Researcher: The target is a NIPSNAP domain-containing protein from Burkholderiales, possibly a single domain of it, and the binder is an antibody Fv.

Target sequence: MTRRLLEIRTYRLKPGTLEAFHEAMHARAVPMLRARGMDVVSYGRGDHEEESYHLVRAYASREALEAEQSAFYGSTEWREGPRAALVDRIETYLNTLLWASGEAVDSMRALNAPD

Starting design: VH: EVQLVESGGGLVQPGGSLRLSCAASGFTFSKAWMNWVRQAPGKGLEWVGEIKSKADSYTTHYAESVKGRFTISRDDSKNSLYLQMNSLKTEDTAVYYCARSDNSIFAPTEEERRRNPWGQGTTVTVSS VL: DIVMTQTPLSLSVTPGQPASISCKSSQSVFHMFLGALLNWVLQKPGQSPQRLIYETDFRDSGVPDRFSGSGSGTDFTLKISRVEAEDVGVYYCMQDGRPLTFGQGTKLEIK

The two are predicted to dock like this:
């Protein structure tokens, strides 16, 4: 059974910014991540009264994560594109790495299919 | 416009004390991690120490060469950074700069990050 | 602390010719939102330092486009496409994080 390194980023957003953050993520950042072959498992608004958001990605290893993220976050497309629209709206964040089975990862995709 | 202005330098005898100040403007000082950097005559740039923001409980760290003798503090209401230097030695002779860390998405903001000015520095001379 | 190692420590360049300075870090300077936090600073004779490049390849406001940065992981480069007399000074790479650390400096002179 193939194991995947799952990265869970959760964000608390600045007040009043959730919809603009989602638009930048959904229309700009996620398509860019996927165009680079990065496995975006799930993303979207949190089910909280306060404005929260998540991004879940899967990788083959810590080494693959570092290579793929370094390429994306160091890219001109990110830094001159949606970065400011996203980064300036984040109040706090947490980043968690854990190993999961491919089956568990695939179940997360099915439960969080895009709207 | 981001600005950092150092002051308080002067001539002091070995074993003496001196307090440096840095006035900051043009960015969200209270969320930024701040540093002191020095340059001895004819030498390269040397990090002296850092102080983190309120979110990180204002934790400080120091270069080994100054630990126990120098104390960094800040006053977020005045946008000011301070360096208290005690038990000064001749090897502490340098121009002292304050510097903002740009390792956070919270400070500086994307717009502020386009400029990381260096002030003119303030000169500390330790000699008898 | 992250150790920054510059090469060469001295350069002598004919005006109009290119120059290249290498910087290696003892560990990754990657930031999960900002990319690699590798900066280049120039100190001209008799002046205070000024930042030229941040986040590996972004030029600070007002910096001429003949200055370019590149690199990834632990290996970084500053290039000057055509050296001018005003480019004389000491170039430092620095990482902007844990804590600030600087390379030894590279003195650029005109032949």
């Amino acid at each position: 059974m193939t194991r995947r390194l799952l990265e869970i980023r959760t964000y608390r957003l600045k007040p009043g910014t959730l919809e603009a953050f989602h638009e930048a993520m959904h229309a700009r950042a996620v398509p860019m991540l996927r165009a680079r072959g990065m496995d975006v498992v799930s993303y979207g608004r949190g089910d909280h009264e306060e404005e929260s958001y998540h991004l879940v990605r899967a990788y083959a290893s810590r080494e693959a994560l570092e290579a793929e993220q370094s390429a994306f976050y160091g890219s001109t497309e990110w830094r001159e594109g949606p970065r400011a629209a996203l980064v300036d709206r984040i109040e706090t964040y947490l980043n968690t790495l854990l190993w999961a089975s491919g089956e568990a990862v695939d179940s997360m995709r099915a439960l969080n299919a895009p709207d | 416009e981001v600005q950092l202005v150092e002051s308080g330098g002067g001539l002091v005898q070995p074993g003496g004390s001196l307090r440096l100040s840095c006035a900051a403007s043009g960015f969200t000082f209270s969320k930024a991690w701040m540093n002191w950097v020095r340059q001895a005559p004819g030498k390269g740039l040397e990090w002296v120490g850092e102080i983190k923001s309120k979110a990180d409980s204002y934790t400080t760290h120091y270069a080994e060469s100054v630990k126990g003798r120098f104390t960094i503090s800040r006053d977020d209401s005045k946008n000011s950074l301070y360096l208290q230097m005690n038990s000064l030695k001749t090897e502490d002779t340098a121009v002292y700069y304050c510097a903002r860390s740009d390792n956070s998405i919270f400070a500086p903001t994307e717009e502020e990050r386009r400029r990381n000015p260096w002030g003119q520095g303030t000169t500390v001379t330790v000699s008898s | 602390d992250i150790v920054m190692t510059q090469t060469p420590l001295s350069l002598s360049v004919t005006p109009g010719q290119p120059a290249s300075i290498s910087c290696k870090s003892s560990q990754s300077v990657f930031h999960m939102f900002l990319g690699a936090l590798l900066n280049w600073v120039l100190q001209k004779p008799g002046q205070s330092p000024q930042r030229l490049i941040y986040e590996t390849d972004f030029r600070d406001s007002g910096v001429p486009d003949r200055f370019s940065g590149s690199g990834s992981g632990t290996d970084f480069t500053l290039k000057i496409s055509r050296v001018e007399a005003e480019d004389v000074g000491v170039y430092y790479c620095m990482q902007d994080g844990r804590p600030l650390t600087f390379g030894q400096g590279t003195k650029l002179e005109i032949k």

Where is the site?

Modeller: It spans helices carrying Y73, W78, R79, R83 and V87, and strands carrying R9, Y93 and N95. Target residues have no prefix, while H: and L: mark the binder's heavy and light chains, each numbered sequentially. All structures here, and all verdicts on whether a mutation helps binding, harms it or leaves it alone, are computed rather than measured.

Researcher: What happens with H:I105V and L:L34R?

Modeller: The pair ranks far lower than the template, our best design so far. Originally H:I105 rests against V87, I90 and Y93, and L:L34 against R83. The variant cannot be placed reliably. Arginine may repel R83, but the mutations' effects are inseparable.

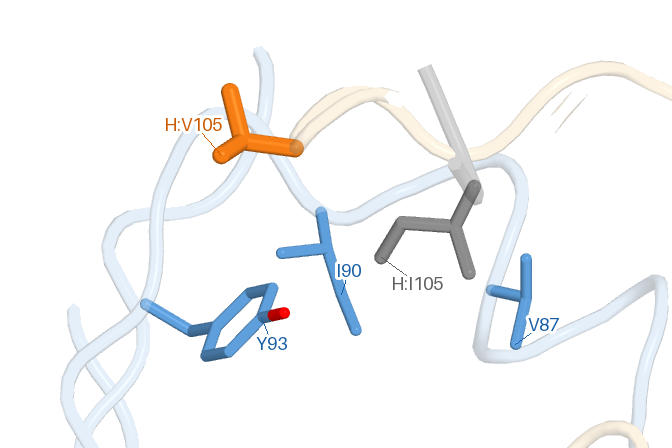
H:I105V overlaid on the template's pose near V87, I90 and Y93, with the old side chain gray, the new orange and target residues blue. Dashes in these pictures mark polar contacts in a single prediction; the text goes by what most predictions agree on, which may be fewer bonds.

Researcher: And L:F33G with L:D57T?

Modeller: The predicted effect is strongly negative. Glycine removes the ring lying against Y11, V87, I90 and Y93, while threonine removes the charge paired with R79. Either could matter, and no dependable pose emerges.

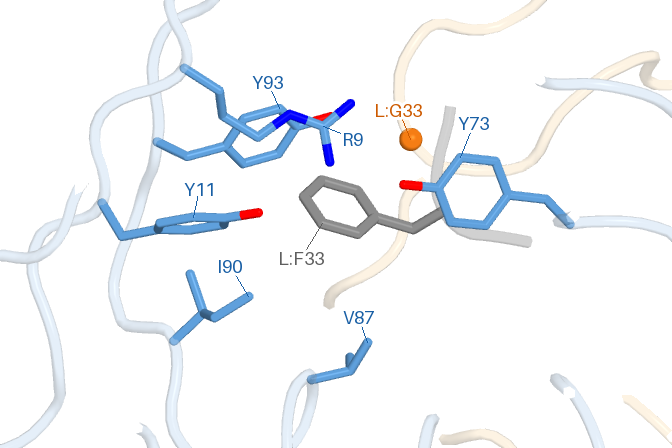
L:F33G beside Y11, V87, I90 and Y93.

Researcher: What about L:E55S alone?

Modeller: It is predicted to weaken binding greatly. The glutamate makes a salt bridge with R83 and a backbone hydrogen bond to R79. The variant's placement is uncertain, but short, uncharged serine cannot replace that bridge, which probably explains the drop.

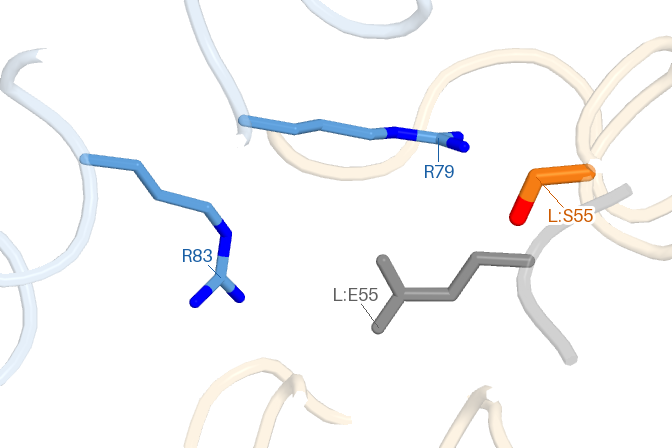
L:E55S with R79 and R83.

Researcher: How do H:F106V and L:F33L fare?

Modeller: Together they are predicted to be neutral. H:F106 covers I90 through Y93, whereas valine reaches only E91. Leucine at L:33 trades the ring's contacts for Y73, keeping the backbone hydrogen bond to W78. A new salt bridge from H:K31 to E91 may compensate. The template stays.

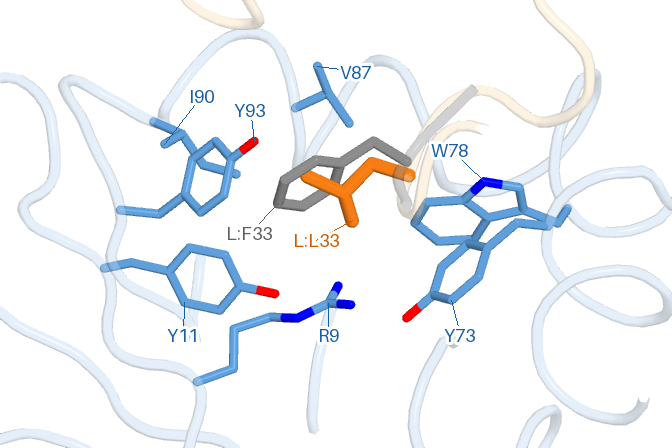
L:F33L among Y73, W78, V87 and Y93.

Researcher: What does L:D57W do?

Modeller: The modelled interface deteriorates. The salt bridge with R79 gives way to packing against G74. The light chain gains contacts with L65 and E66, but L:F33 loses its bond to W78, suggesting that the bulky indole displaces the neighbouring loop.

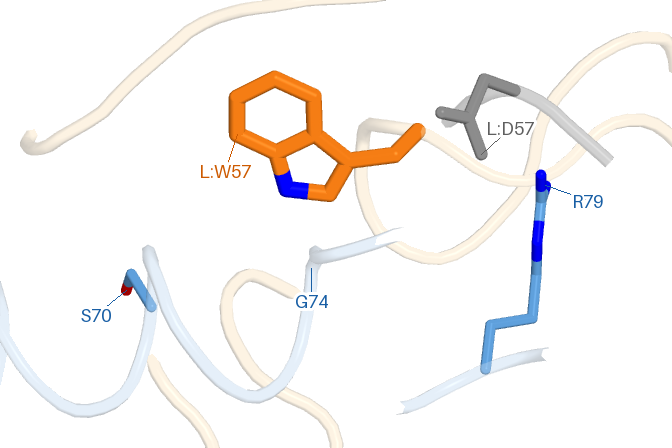
L:D57W near S70, G74 and R79.

Researcher: And L:F33Y with L:E55D?

Modeller: This trial ranks far lower, with no trustworthy pose. Tyrosine adds a hydroxyl to a ring in largely hydrophobic surroundings, and the shorter aspartate may not reach R83. Either could be responsible.

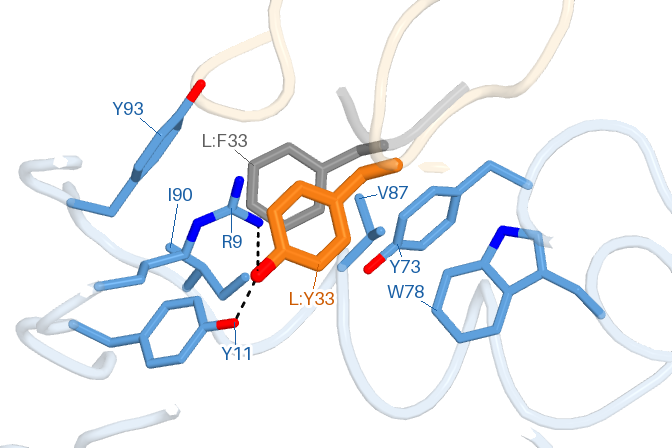
L:F33Y amid Y11, V87, I90 and Y93.

Researcher: What about L:V29L with L:M32E?

Modeller: They are predicted to be beneficial, and both enter the template. Methionine lay against R9, Y93 and N95. Glutamate forms a salt bridge with R9 and hydrogen bonds to Y93 and N95, despite the like charge of nearby E7. L:L34 also gains a backbone hydrogen bond to R83. An acid plausibly suits this polar patch, though L:V29L, without a persistent target contact before or after, could contribute indirectly.

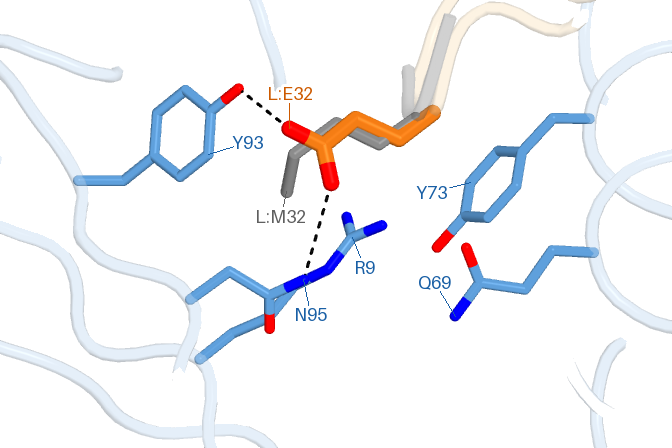
L:M32E facing R9, Y93 and N95.

Researcher: How do H:F106W and L:E32Y compare with that template?

Modeller: They are predicted to be strongly deleterious. Tryptophan hydrogen-bonds to the E91 backbone but gives up I90 and Y93. Tyrosine makes only a backbone hydrogen bond to R9. Losing the glutamate's polar network is a likely cause, although this trial doesn't isolate it.

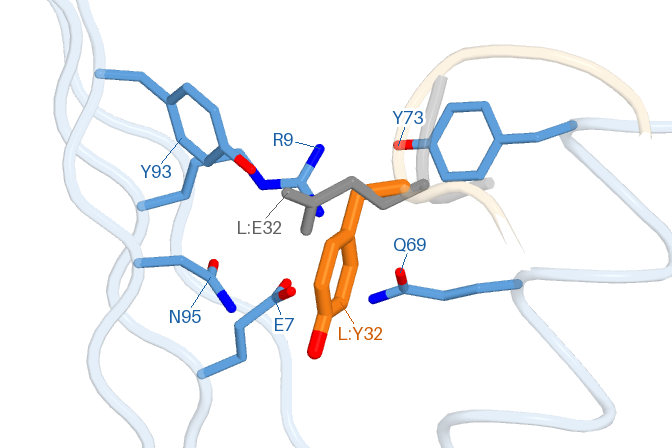
L:E32Y near E7, R9, Y93 and N95.

Researcher: And H:F106Y?

Modeller: It ranks about level and isn't carried forward. The ring still lies along E91, T92 and Y93, exchanging contact with I90 for a hydrogen bond to the Y93 backbone. Gain and loss may cancel.

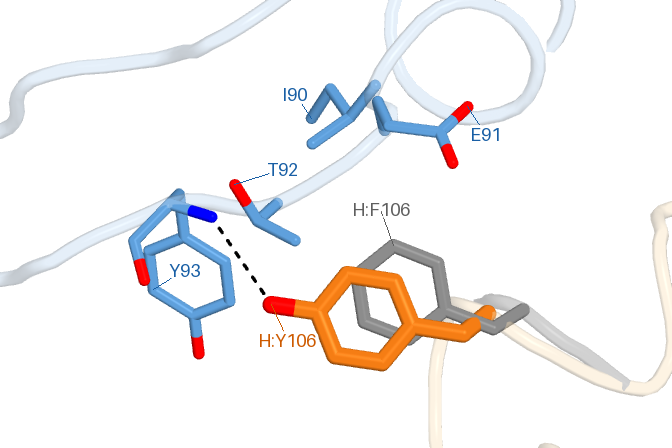
H:F106Y alongside I90, E91, T92 and Y93.

Researcher: What comes of L:L34E?

Modeller: The modelled interface deteriorates sharply. Leucine leans on R83 and bonds to it through the backbone, while glutamate only grazes Y73, R79 and R83. H:I105 also loses V87 and I90. Despite the nearby positive charges, this position seems to need nonpolar packing, perhaps against the arginine's hydrocarbon stem.

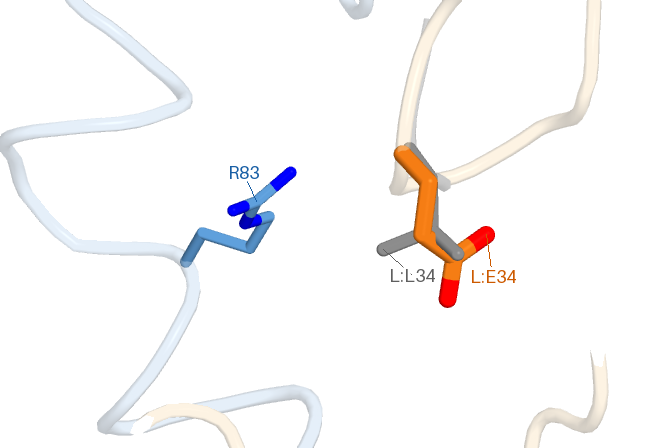
L:L34E next to R83.

Researcher: What about H:E110P with L:F33Y?

Modeller: The predicted effect is large and negative. Proline keeps contact with A84 but loses D88 and the R83 salt bridge. Tyrosine gains hydrogen bonds to R9 and Y11 while leaving V87 and I90. Both trials containing this tyrosine also alter an acidic partner of R83, so its own effect remains unknown.

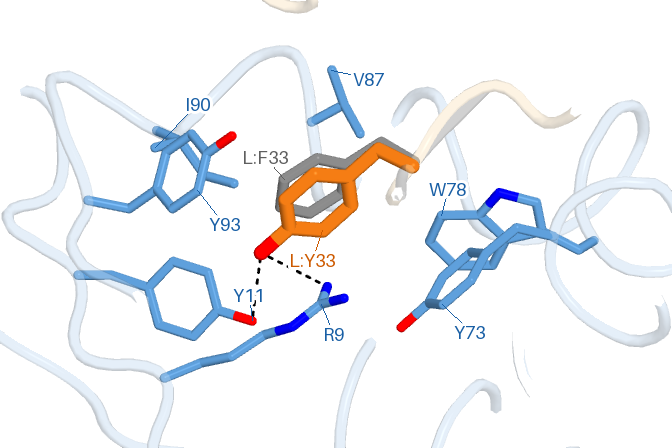
L:F33Y with R9, Y11, Y73 and W78.

Researcher: And L:G35I?

Modeller: It ranks much lower. Glycine just brushes Y73 and G74, whereas isoleucine presses against G74 and R79. Meanwhile L:E32 loses packing against Y93, L:F33 loses Y11, and L:L34 loses its bond to R83. A branched side chain probably distorts this loop.

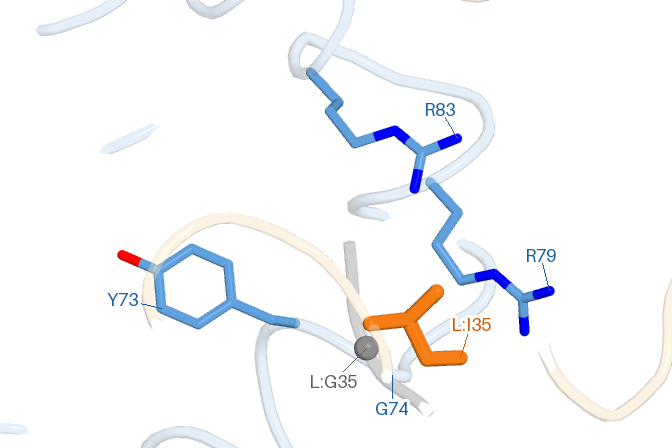
L:G35I near Y73, G74 and R79.

Researcher: How do H:T109S and L:D57I do?

Modeller: Predicted binding is essentially unchanged, and the template stays. Either residue at H:109 only skims D88. Isoleucine replaces the salt bridge to R79 with packing against it. That suggests the bridge is replaceable, and that tryptophan's earlier problem was bulk or losing R79 altogether.

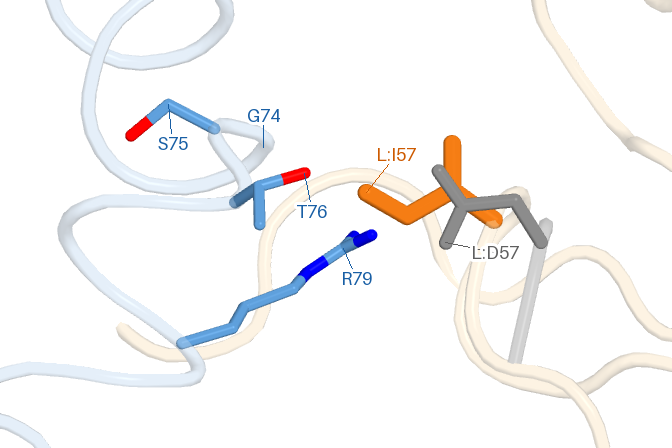
L:D57I beside G74, S75, T76 and R79.

Researcher: What does L:F33P do?

Modeller: It is predicted to weaken binding. Proline meets Y73 and W78 and keeps the backbone bond to W78, but abandons R9, Y11, V87, I90 and Y93. L:E32 also loses Y93. Since leucine shed similar contacts in a neutral pair, proline's rigid backbone may be the additional cost.

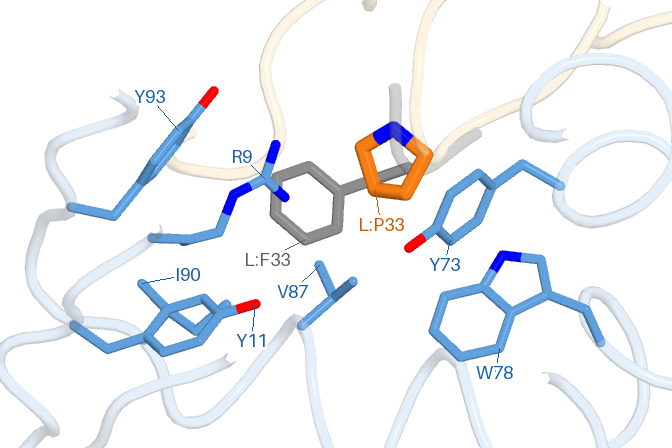
L:F33P among R9, Y73, W78 and Y93.

Researcher: And L:H31M?

Modeller: The modelled interface improves, making this the template. Histidine lightly touches Y73, and methionine has no lasting target contact. L:E32 and L:F33 now settle against Y73, while some packing with D88, I90 and Y93 disappears. The contacts don't clearly explain the gain, though the loop may adjust its shape.

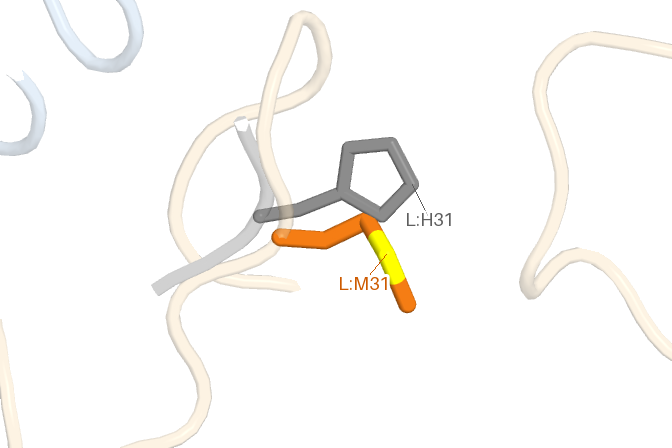
L:H31M, with no target residue close enough to draw.

Researcher: What about H:K31R with L:P99G?

Modeller: The pair is predicted to be deleterious. Neither original residue consistently touches the target. Arginine scarcely reaches E91, glycine stays out of contact, and L:L34 loses its packing against R83. Replacing proline might loosen the binder's loops, but the cause is unclear.

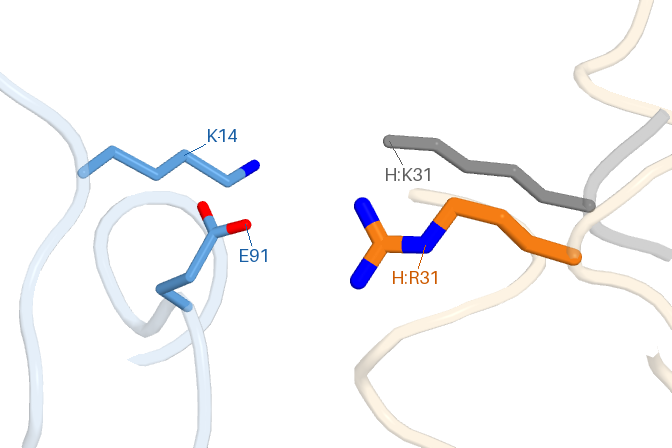
H:K31R near K14 and E91.

Researcher: And H:I105P with L:L100F?

Modeller: This trial ranks lower. Isoleucine sits against V87 and Y93, whereas proline only grazes V87. H:F106 also loses T92, and L:E32 its hydrogen bond to N95. Neither residue at L:100 engages the target steadily, so proline is the likelier cause, though unproven.

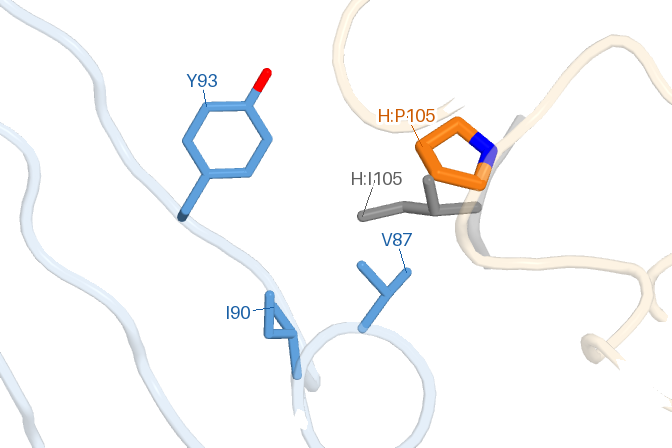
H:I105P beside V87, I90 and Y93.

Researcher: Which design is best overall?

Modeller: The one carrying L:V29L, L:H31M and L:M32E. It ranks far higher than the start, with moderate confidence in its predicted interface.

Final design: VH: EVQLVESGGGLVQPGGSLRLSCAASGFTFSKAWMNWVRQAPGKGLEWVGEIKSKADSYTTHYAESVKGRFTISRDDSKNSLYLQMNSLKTEDTAVYYCARSDNSIFAPTEEERRRNPWGQGTTVTVSS VL: DIVMTQTPLSLSVTPGQPASISCKSSQSLFMEFLGALLNWVLQKPGQSPQRLIYETDFRDSGVPDRFSGSGSGTDFTLKISRVEAEDVGVYYCMQDGRPLTFGQGTKLEIK

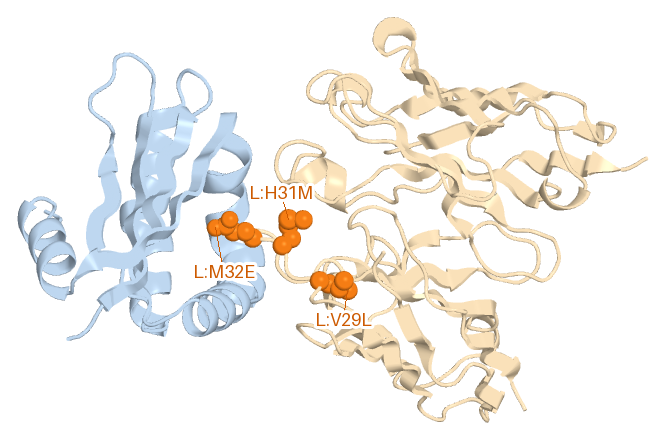
The final complex, with the target pale blue, the binder pale orange and side chains differing from the start as orange spheres.

Researcher: So what does this target want from a binder?

Modeller: The predictions favor well-placed acids facing its arginines: glutamate at L:32 for R9 and R57, and at L:55 and H:110 for R83, with the cleanest evidence at L:55. They also favor nonpolar packing, with leucine at L:34 against R83, phenylalanine at L:33 among Y73, V87, I90 and Y93, and probably isoleucine at H:105. H:106 accepts phenylalanine or tyrosine, and paired mutations suggest room for valine there, leucine at L:33 and isoleucine at L:57. L:F30 and L:F58 add aromatic contacts with the helices, but no trial varies them.

Methionine at L:31 and glycine at L:35 are preferred, perhaps for loop shape. The predictions argue against charge at L:34, proline at L:33, a branched side chain at L:35, tryptophan at L:57, and removing the acidic partners of R83.